The binder covers a mostly helical surface of an Abi-like protein from Candidatus Roizmanbacteria, where aliphatic and aromatic side chains lie among charged ones. All structures and outcomes here come from a predictive model, not from measurement, and real binding may differ.

Target, possibly a single domain of the protein: MQLEARSGKPSAVSIELLVAEIRKNNLPDNKKGPFFTKLIQNYCAIFCVASFDRLQENPRFKKIENEPVIQFFRHIRNGCSHGNKFFFKTYIDKKTGKKTQEPTKLAQFRGLAIDRKLMGGKVFFDFLSAGDIPYLIEDVSKELEKLQK

Starting minibinder: SIARFVRLVLEDDDDDDDDALLEAFISEGLELLKDIAAQGGIGDYEEVVEIIEELLKQFEEYRRRRRRRRR

Co-folded model of the target and the binder:
């Protein structure tokens, strides 16, 4: 489905179309599975974008933004908003025209690491699973909790 | 706990009705994701589809209220 490619954002319209395909009576159950997989992928992407963007609005975000798990979450969120594919910015030096990359901050979550070699690879479900999200949220919460203690 | 993220992120001086909608979306969404992980697969497509549809109604209402506030 190419509706998300223009904006890079997951949308309720894409989910409605996937639900309609899943509910078709003329598809055998084994043909419904790929649409269901895409439904869960789209939901995971919406969840990550919504959760991270609200976290970023929190006044305490700046105090933890460089922590490895927060950087990990940011890269996941960015991939979710770019069609479920990892996306990393490249800067062009205005004086030389050389392409440079901003220094990559450590991005780690429970033995998973994100670096620029992942560029263009799928986030869900090649790199991260739906079940990883609750644990990611737990680890993010622990970083916020440290600030209160 | 599921409420930990919601409390730590959404807690501020002003309780916003919009944040209550996002709280429900996040809390119930995490429960769904934990259930999917625990079963190692999907048992009932229609049940999961219905849950996702309800969660997205809550999220779309949240987005609509946020857009109205931002002008």
């Amino acid at each position: 489905m190419q509706l998300e490619a223009r904006s890079g954002k997951p949308s309720a319209v894409s989910i409605e179309l996937l639900v309609a395909e899943i509910r078709k009576n003329n598809l055998p159950d084994n043909k419904k599975g790929p649409f269901f997989t895409k439904l869960i992928q789209n939901y995971c992407a919406i969840f990550c974008v919504a959760s991270f963007d609200r976290l970023q609005e929190n006044p305490r975000f700046k105090k933890i933004e460089n922590e490895p798990v927060i950087q990990f979450f940011r890269h996941i969120r960015n991939g979710c908003s770019h069609g479920n594919k990892f996306f990393f910015k490249t800067y062009i030096d205005k004086k030389t025209g050389k392409k440079t990359q901003e220094p990559t901050k450590l991005a780690q979550f429970r033995g998973l690491a994100i670096d620029r070699k992942l560029m263009g690879g799928k986030v869900f479900f090649d790199f991260l699973s739906a079940g990883d999200i609750p644990y990611l949220i737990e680890d993010v919460s622990k970083e916020l909790e440290k600030l209160q203690k | 706990s599921i409420a930990r993220f919601v409390r730590l992120v959404l807690e501020d001086d002003d309780d916003d009705d919009d944040d209550a909608l996002l709280e429900a979306f996040i809390s119930e969404g995490l429960e769904l994701l934990k259930d999917i992980a625990a079963q190692g697969g999907i048992g009932d497509y229609e049940e999961v589809v219905e849950i996702i549809e309800e969660l997205l109604k809550q999220f779309e209402e949240y987005r609509r209220r946020r857009r109205r506030r931002r002008r």

The binder meets this surface with three helices. Each candidate carries substitutions in the template, the best binder so far, and is compared with it. The starting design is the first template.

Candidate 1 is I52V, in helix 3, where the binder's isoleucine rests against the target's Leu39 and Tyr43. The modelled interface deteriorates sharply. Valine reaches the same residues, so the contacts say little about why, though being one carbon shorter it may fill the space less well.

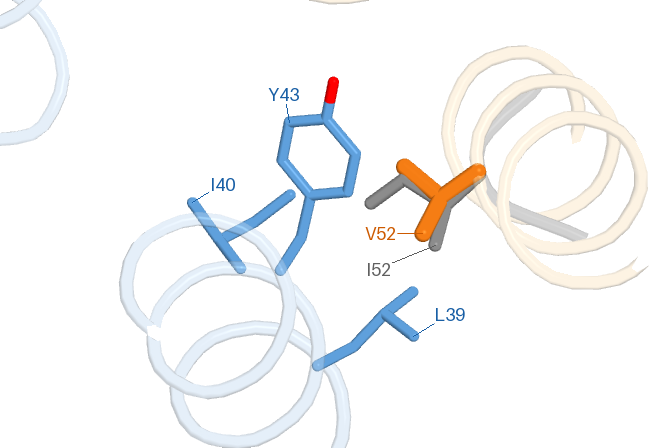
I52V beside the target's Leu39, Ile40 and Tyr43, with the old side chain gray, the new one orange and target residues blue. Each close-up shows one of several predicted models, with close polar atoms joined by dashes; only those that persist from model to model count as bonds in the text.

Candidate 2, E60R, reverses the charge of a helix 3 glutamate that touches the target's Ala12. This is computed to be highly unfavorable. The model can no longer place the binder reliably. Extra positive charge near the binder's arginine-rich tail could be responsible, but the lone alanine contact offers no explanation.

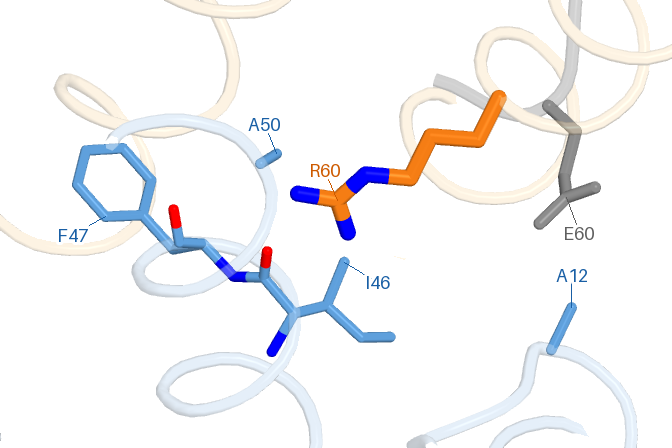
E60R laid onto the template's pose, with the target's Ala12, Ile46, Phe47 and Ala50.

Candidate 3 combines V49F and R70Y in helix 3. The binder's Val49 lies against the target's Val19 and Ile22, and its Arg70 forms a salt bridge with the target's Glu57. The pair is expected to hurt. The phenylalanine meets the target's Lys31, Phe36 and Leu39 instead, while the tyrosine finds no lasting partner. Either the added bulk or the missing salt bridge could be the cause.

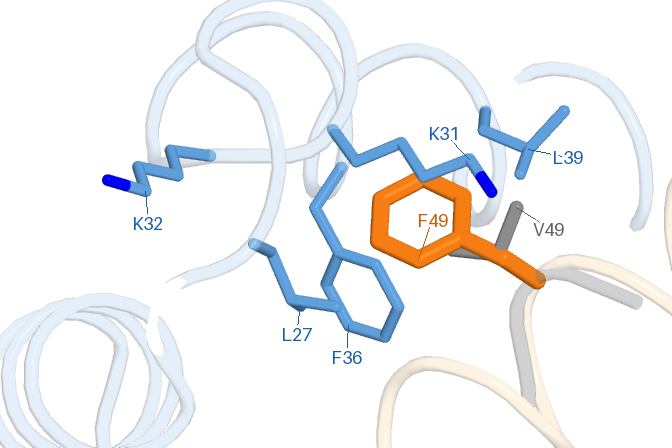
V49F, with the old binder laid onto the new pose, near the target's Leu27, Lys31, Lys32, Phe36 and Leu39.

Candidate 4 is L33V. This helix 2 leucine sits among the target's Tyr43, Ala130, Ile133 and Pro134. By the model, the variant is much less likely to bind, and its position on the target becomes uncertain. Valine probably lacks the reach to span this nonpolar patch, and its branching close to the backbone suits a helix less well.

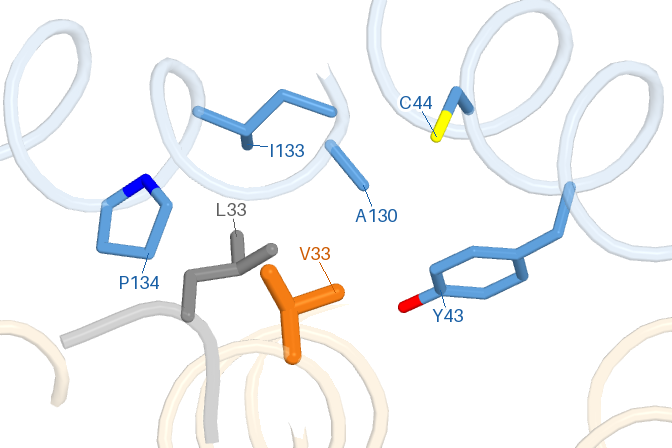
L33V with the target's Tyr43, Cys44, Ala130, Ile133 and Pro134.

Candidate 5, R66M, replaces a helix 3 arginine that pairs with the target's Glu57 but also lies near the like charge of the target's Arg54. The substitution is predicted to be very harmful. Methionine makes no consistent contact, the binder shifts, and its Glu46 and Glu53 lose their salt bridges to the target's Arg23. The attraction to Glu57 apparently outweighs any repulsion.

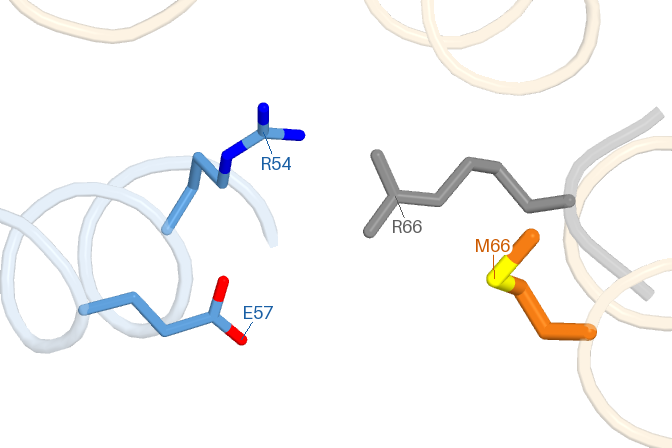
R66M with the target's Arg54 and Glu57.

Candidate 6 is L8F, in helix 1. The leucine touches the target's Ser141, Leu144, Glu145 and Gln148, with backbone hydrogen bonds to the target's Asn58 and Arg60. The modelled interface improves. The binder shifts, and the ring settles among the target's Leu55, Asn58, Arg60, Leu144 and Leu147, while the binder's Glu11 gains a salt bridge to that arginine. The larger side chain seems to fill a leucine-lined site more fully. This candidate becomes the template.

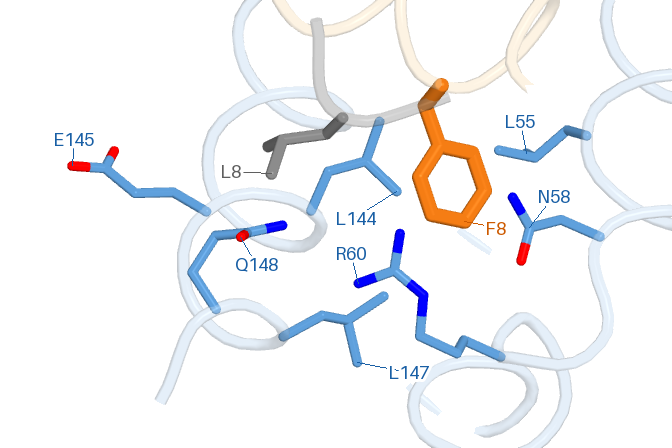
L8F with the target's Leu55, Asn58, Arg60, Leu144, Glu145, Leu147 and Gln148.

Candidate 7 is E53N. In the current pose, this helix 3 glutamate pairs with the target's Lys31 and touches its Leu39. The change is predicted to be harmless, though no help, and the template stays. Asparagine keeps the leucine contact without the salt bridge, suggesting that this charge pair contributes little.

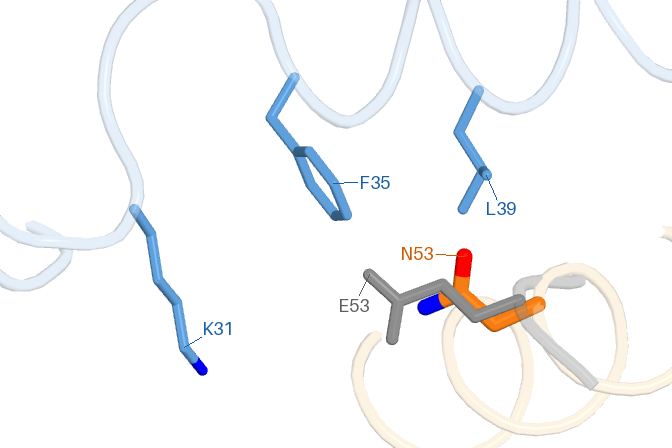
E53N with the target's Lys31, Phe35 and Leu39.

Candidate 8, F25Y, adds a hydroxyl to a helix 2 ring that lies against the target's Tyr43, Ile46 and Phe47. It is computed to be unfavorable. Tyrosine retains these neighbors and adds a hydrogen bond to the backbone of the target's Tyr43. The contacts do not account for the decline, although burying a polar group may cost more than the bond returns.

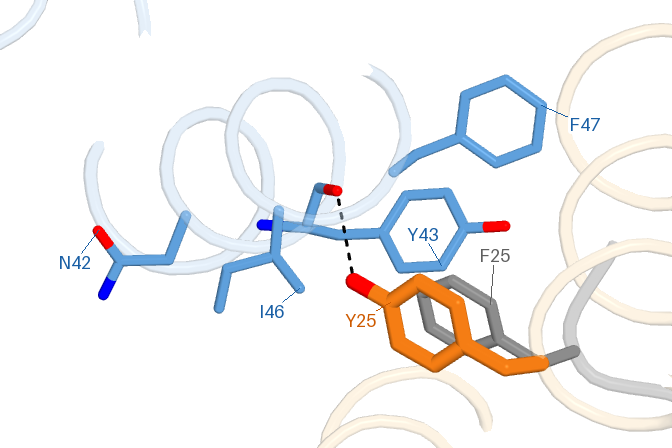
F25Y with the target's Asn42, Tyr43, Ile46 and Phe47.

Candidate 9 pairs G40P with Y45N. The binder's Gly40, in a loop, has no regular target partner, whereas its Tyr45, in helix 3, covers the target's Glu21, Ile22 and Phe36. Together they are expected to hurt badly, leaving no dependable model of the complex. Proline may strain the loop, and asparagine gives up a broad aromatic surface, but the two effects cannot be separated.

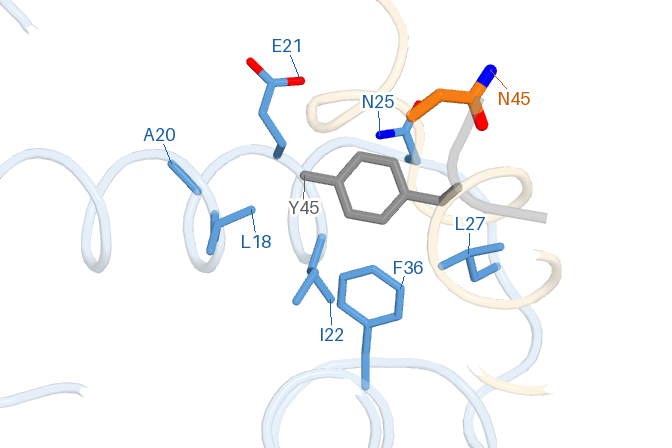
Y45N laid onto the template's pose, with the target's Leu18, Ala20, Glu21, Ile22, Asn25, Leu27 and Phe36.

Candidate 10 carries L22F and L30H, both in helix 2. The first leucine leans on the target's Arg54, the second on the target's Phe47 and Ile137. The modelled interface holds about level, so neither is kept. The pose shifts and both rings retain the old partners, with phenylalanine adding the target's Ala50 and histidine its Pro134. These sites may tolerate rings, or a gain at one may offset a loss at the other.

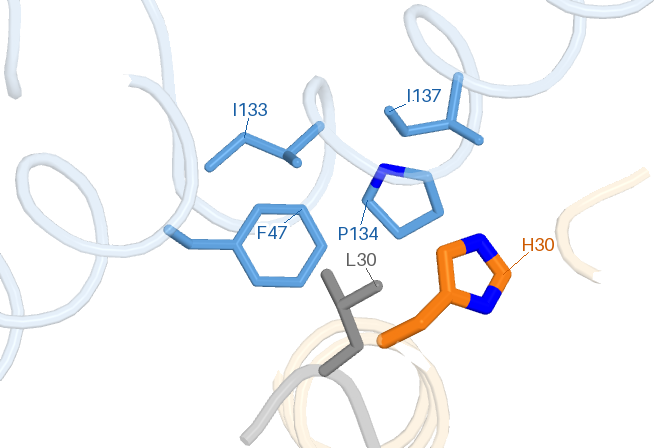
L30H with the target's Phe47, Ile133, Pro134 and Ile137.

Candidate 11, I26V, shortens a helix 2 side chain that touches the target's Phe47. By the model, this design is less likely to bind. Valine still meets the ring, so no lost partner explains the result. Slightly looser packing, against the target or within the binder, is one possibility.

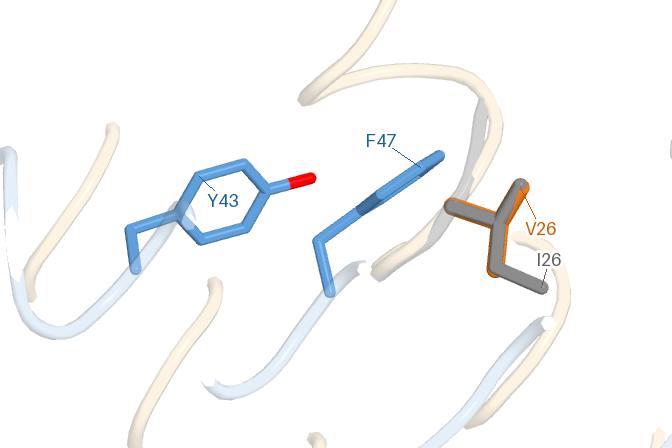
I26V, with the old binder laid onto the new pose, beside the target's Tyr43 and Phe47.

Candidate 12 is S1Q, at the binder's N-terminus, where serine makes a backbone hydrogen bond with the target's Ser141. It is computed to be neutral and is not carried forward. Glutamine preserves the bond and also reaches the target's Glu138, a contact that is probably too exposed to matter much.

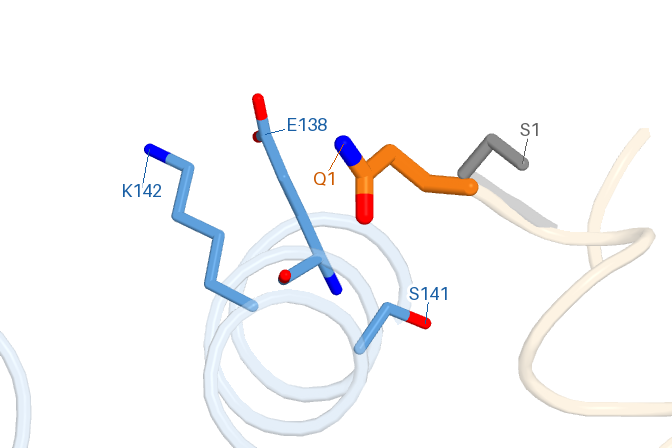
S1Q with the target's Glu138, Ser141 and Lys142.

Candidate 13 joins E11Y and F59R. The binder's Glu11, in a loop, hydrogen bonds to the target's Asn58 and pairs with its Arg60. The binder's Phe59, in helix 3, rests on the target's Ile46 and Ala50. The combination is predicted to be severely harmful, and no convincing binding mode remains. One change removes a salt bridge and the other brings charge to a nonpolar patch, so either could be responsible.

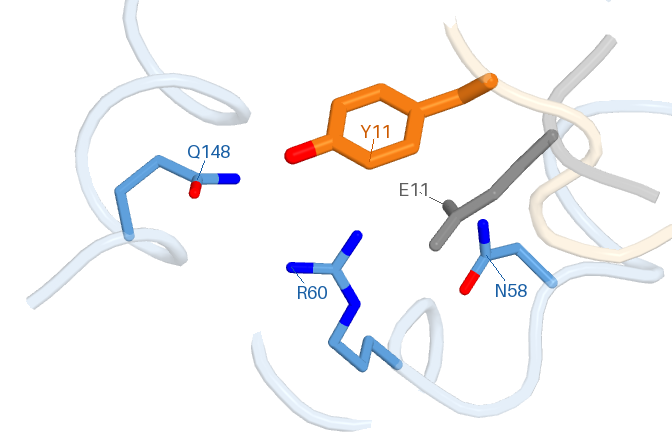
E11Y laid onto the template's pose, with the target's Asn58, Arg60 and Gln148.

Candidate 14 has F8A and F25Q. The binder's Phe8 occupies the site lined by the target's Leu55, Leu144 and Leu147, and its Phe25 contacts the target's Tyr43, Ile46 and Phe47. The modelled interface deteriorates drastically, to the point that the binder's placement is unreliable. Removing both rings presumably leaves both nonpolar sites poorly filled, though the share of each is unknown.

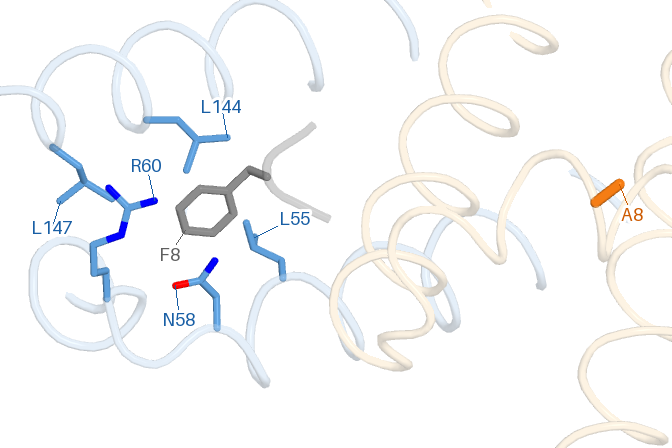
F8A laid onto the template's pose, with the target's Leu55, Asn58, Arg60, Leu144 and Leu147.

Candidate 15 is F5M. This helix 1 phenylalanine nestles among the target's Ser51, Phe73, Ile137 and Val140. The substitution is computed to be strongly unfavorable, and the model yields no trustworthy pose. Methionine is also nonpolar, so the site may depend on the width and rigidity of a ring.

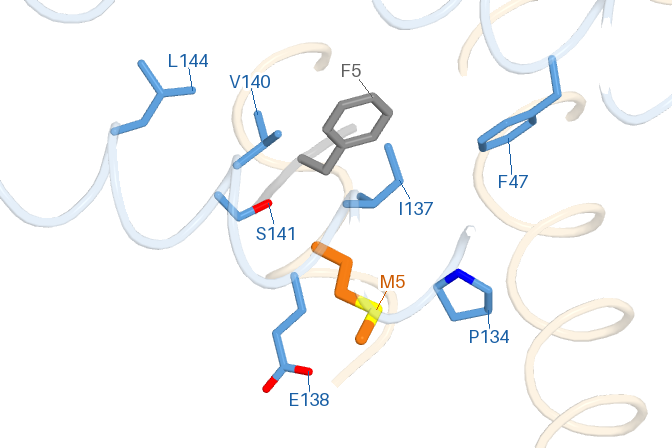
F5M with the target's Phe47, Pro134, Ile137, Glu138, Val140, Ser141 and Leu144.

Candidate 16 combines R4P and A37G. The binder's Arg4, early in helix 1, lies along the target's Leu144 and Glu145, and its Ala37, in helix 2, touches the target's Gly131. The pair is expected to help. Proline meets the target's Ser141 and Glu145, while glycine only grazes Gly131. As the pose shifts, the binder's Phe5 gains contact with the target's Leu144 and a backbone hydrogen bond to its Ser141. Proline is well suited to the start of a helix, and smaller side chains may permit a closer approach, but neither substitution is tested alone. This candidate becomes the template.

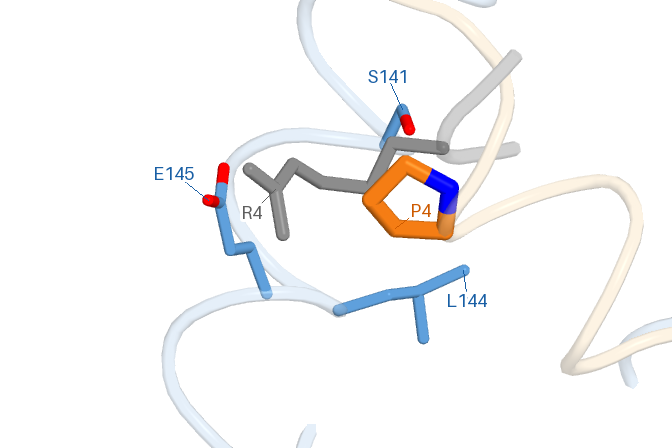
R4P, with the old binder laid onto the new pose, near the target's Ser141, Leu144 and Glu145.

Candidate 17 is S1N with V48I. The binder's Ser1 has its backbone bond to the target's Ser141, and its Val48, in helix 3, touches the target's Phe36. By the model, binding is about equally likely, and the template is retained. Both interactions persist, probably because one involves the backbone and the other remains a nonpolar contact.

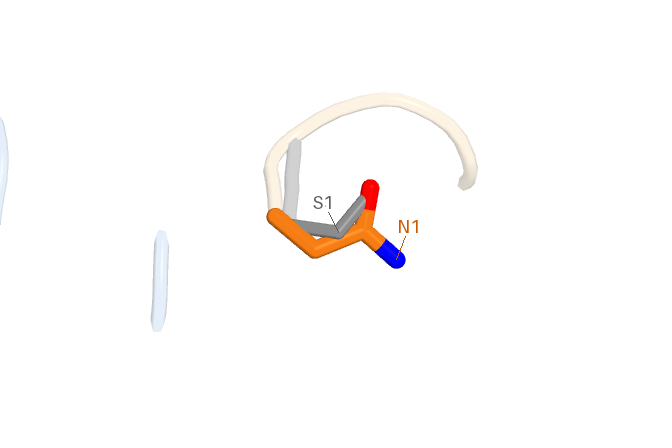
S1N, with no target residue close enough to be drawn.

The best design overall is candidate 16, carrying R4P, L8F and A37G. It has a confidently modelled interface and is predicted to be much more likely to bind than the starting design.

Final sequence: SIAPFVRFVLEDDDDDDDDALLEAFISEGLELLKDIGAQGGIGDYEEVVEIIEELLKQFEEYRRRRRRRRR

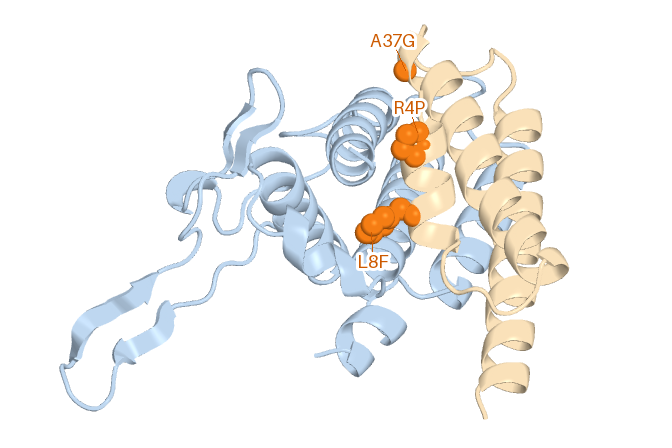
The whole final complex, with the target pale blue, the binder pale orange and side chains that differ from the start as orange spheres.

For this target, the predictions favor well-filled nonpolar sites. On helix 1, that means phenylalanine at binder position 5, against the target's Ile137 and Val140, and at position 8, among the target's Leu55, Leu144 and Leu147. Around the target's Tyr43 and Phe47, they favor phenylalanine over tyrosine at binder position 25, leucine at 33, and isoleucine at 26 and 52. Valine fares worse at all three of these aliphatic positions.

Among charged residues, the model favors keeping the binder's Arg66 opposite the target's Glu57, and glutamate rather than arginine at binder position 60. Proline at 4 with glycine at 37 is favored as a pair. The binder's Glu11, Tyr45, Val49 and Phe59 are sensible to retain, though they are only changed in double substitutions, while positions 1 and 53 appear to accept other polar residues. The predictions argue against shortening interface aliphatic side chains, replacing the aromatic anchors, or assuming that an extra hydrogen bond will help.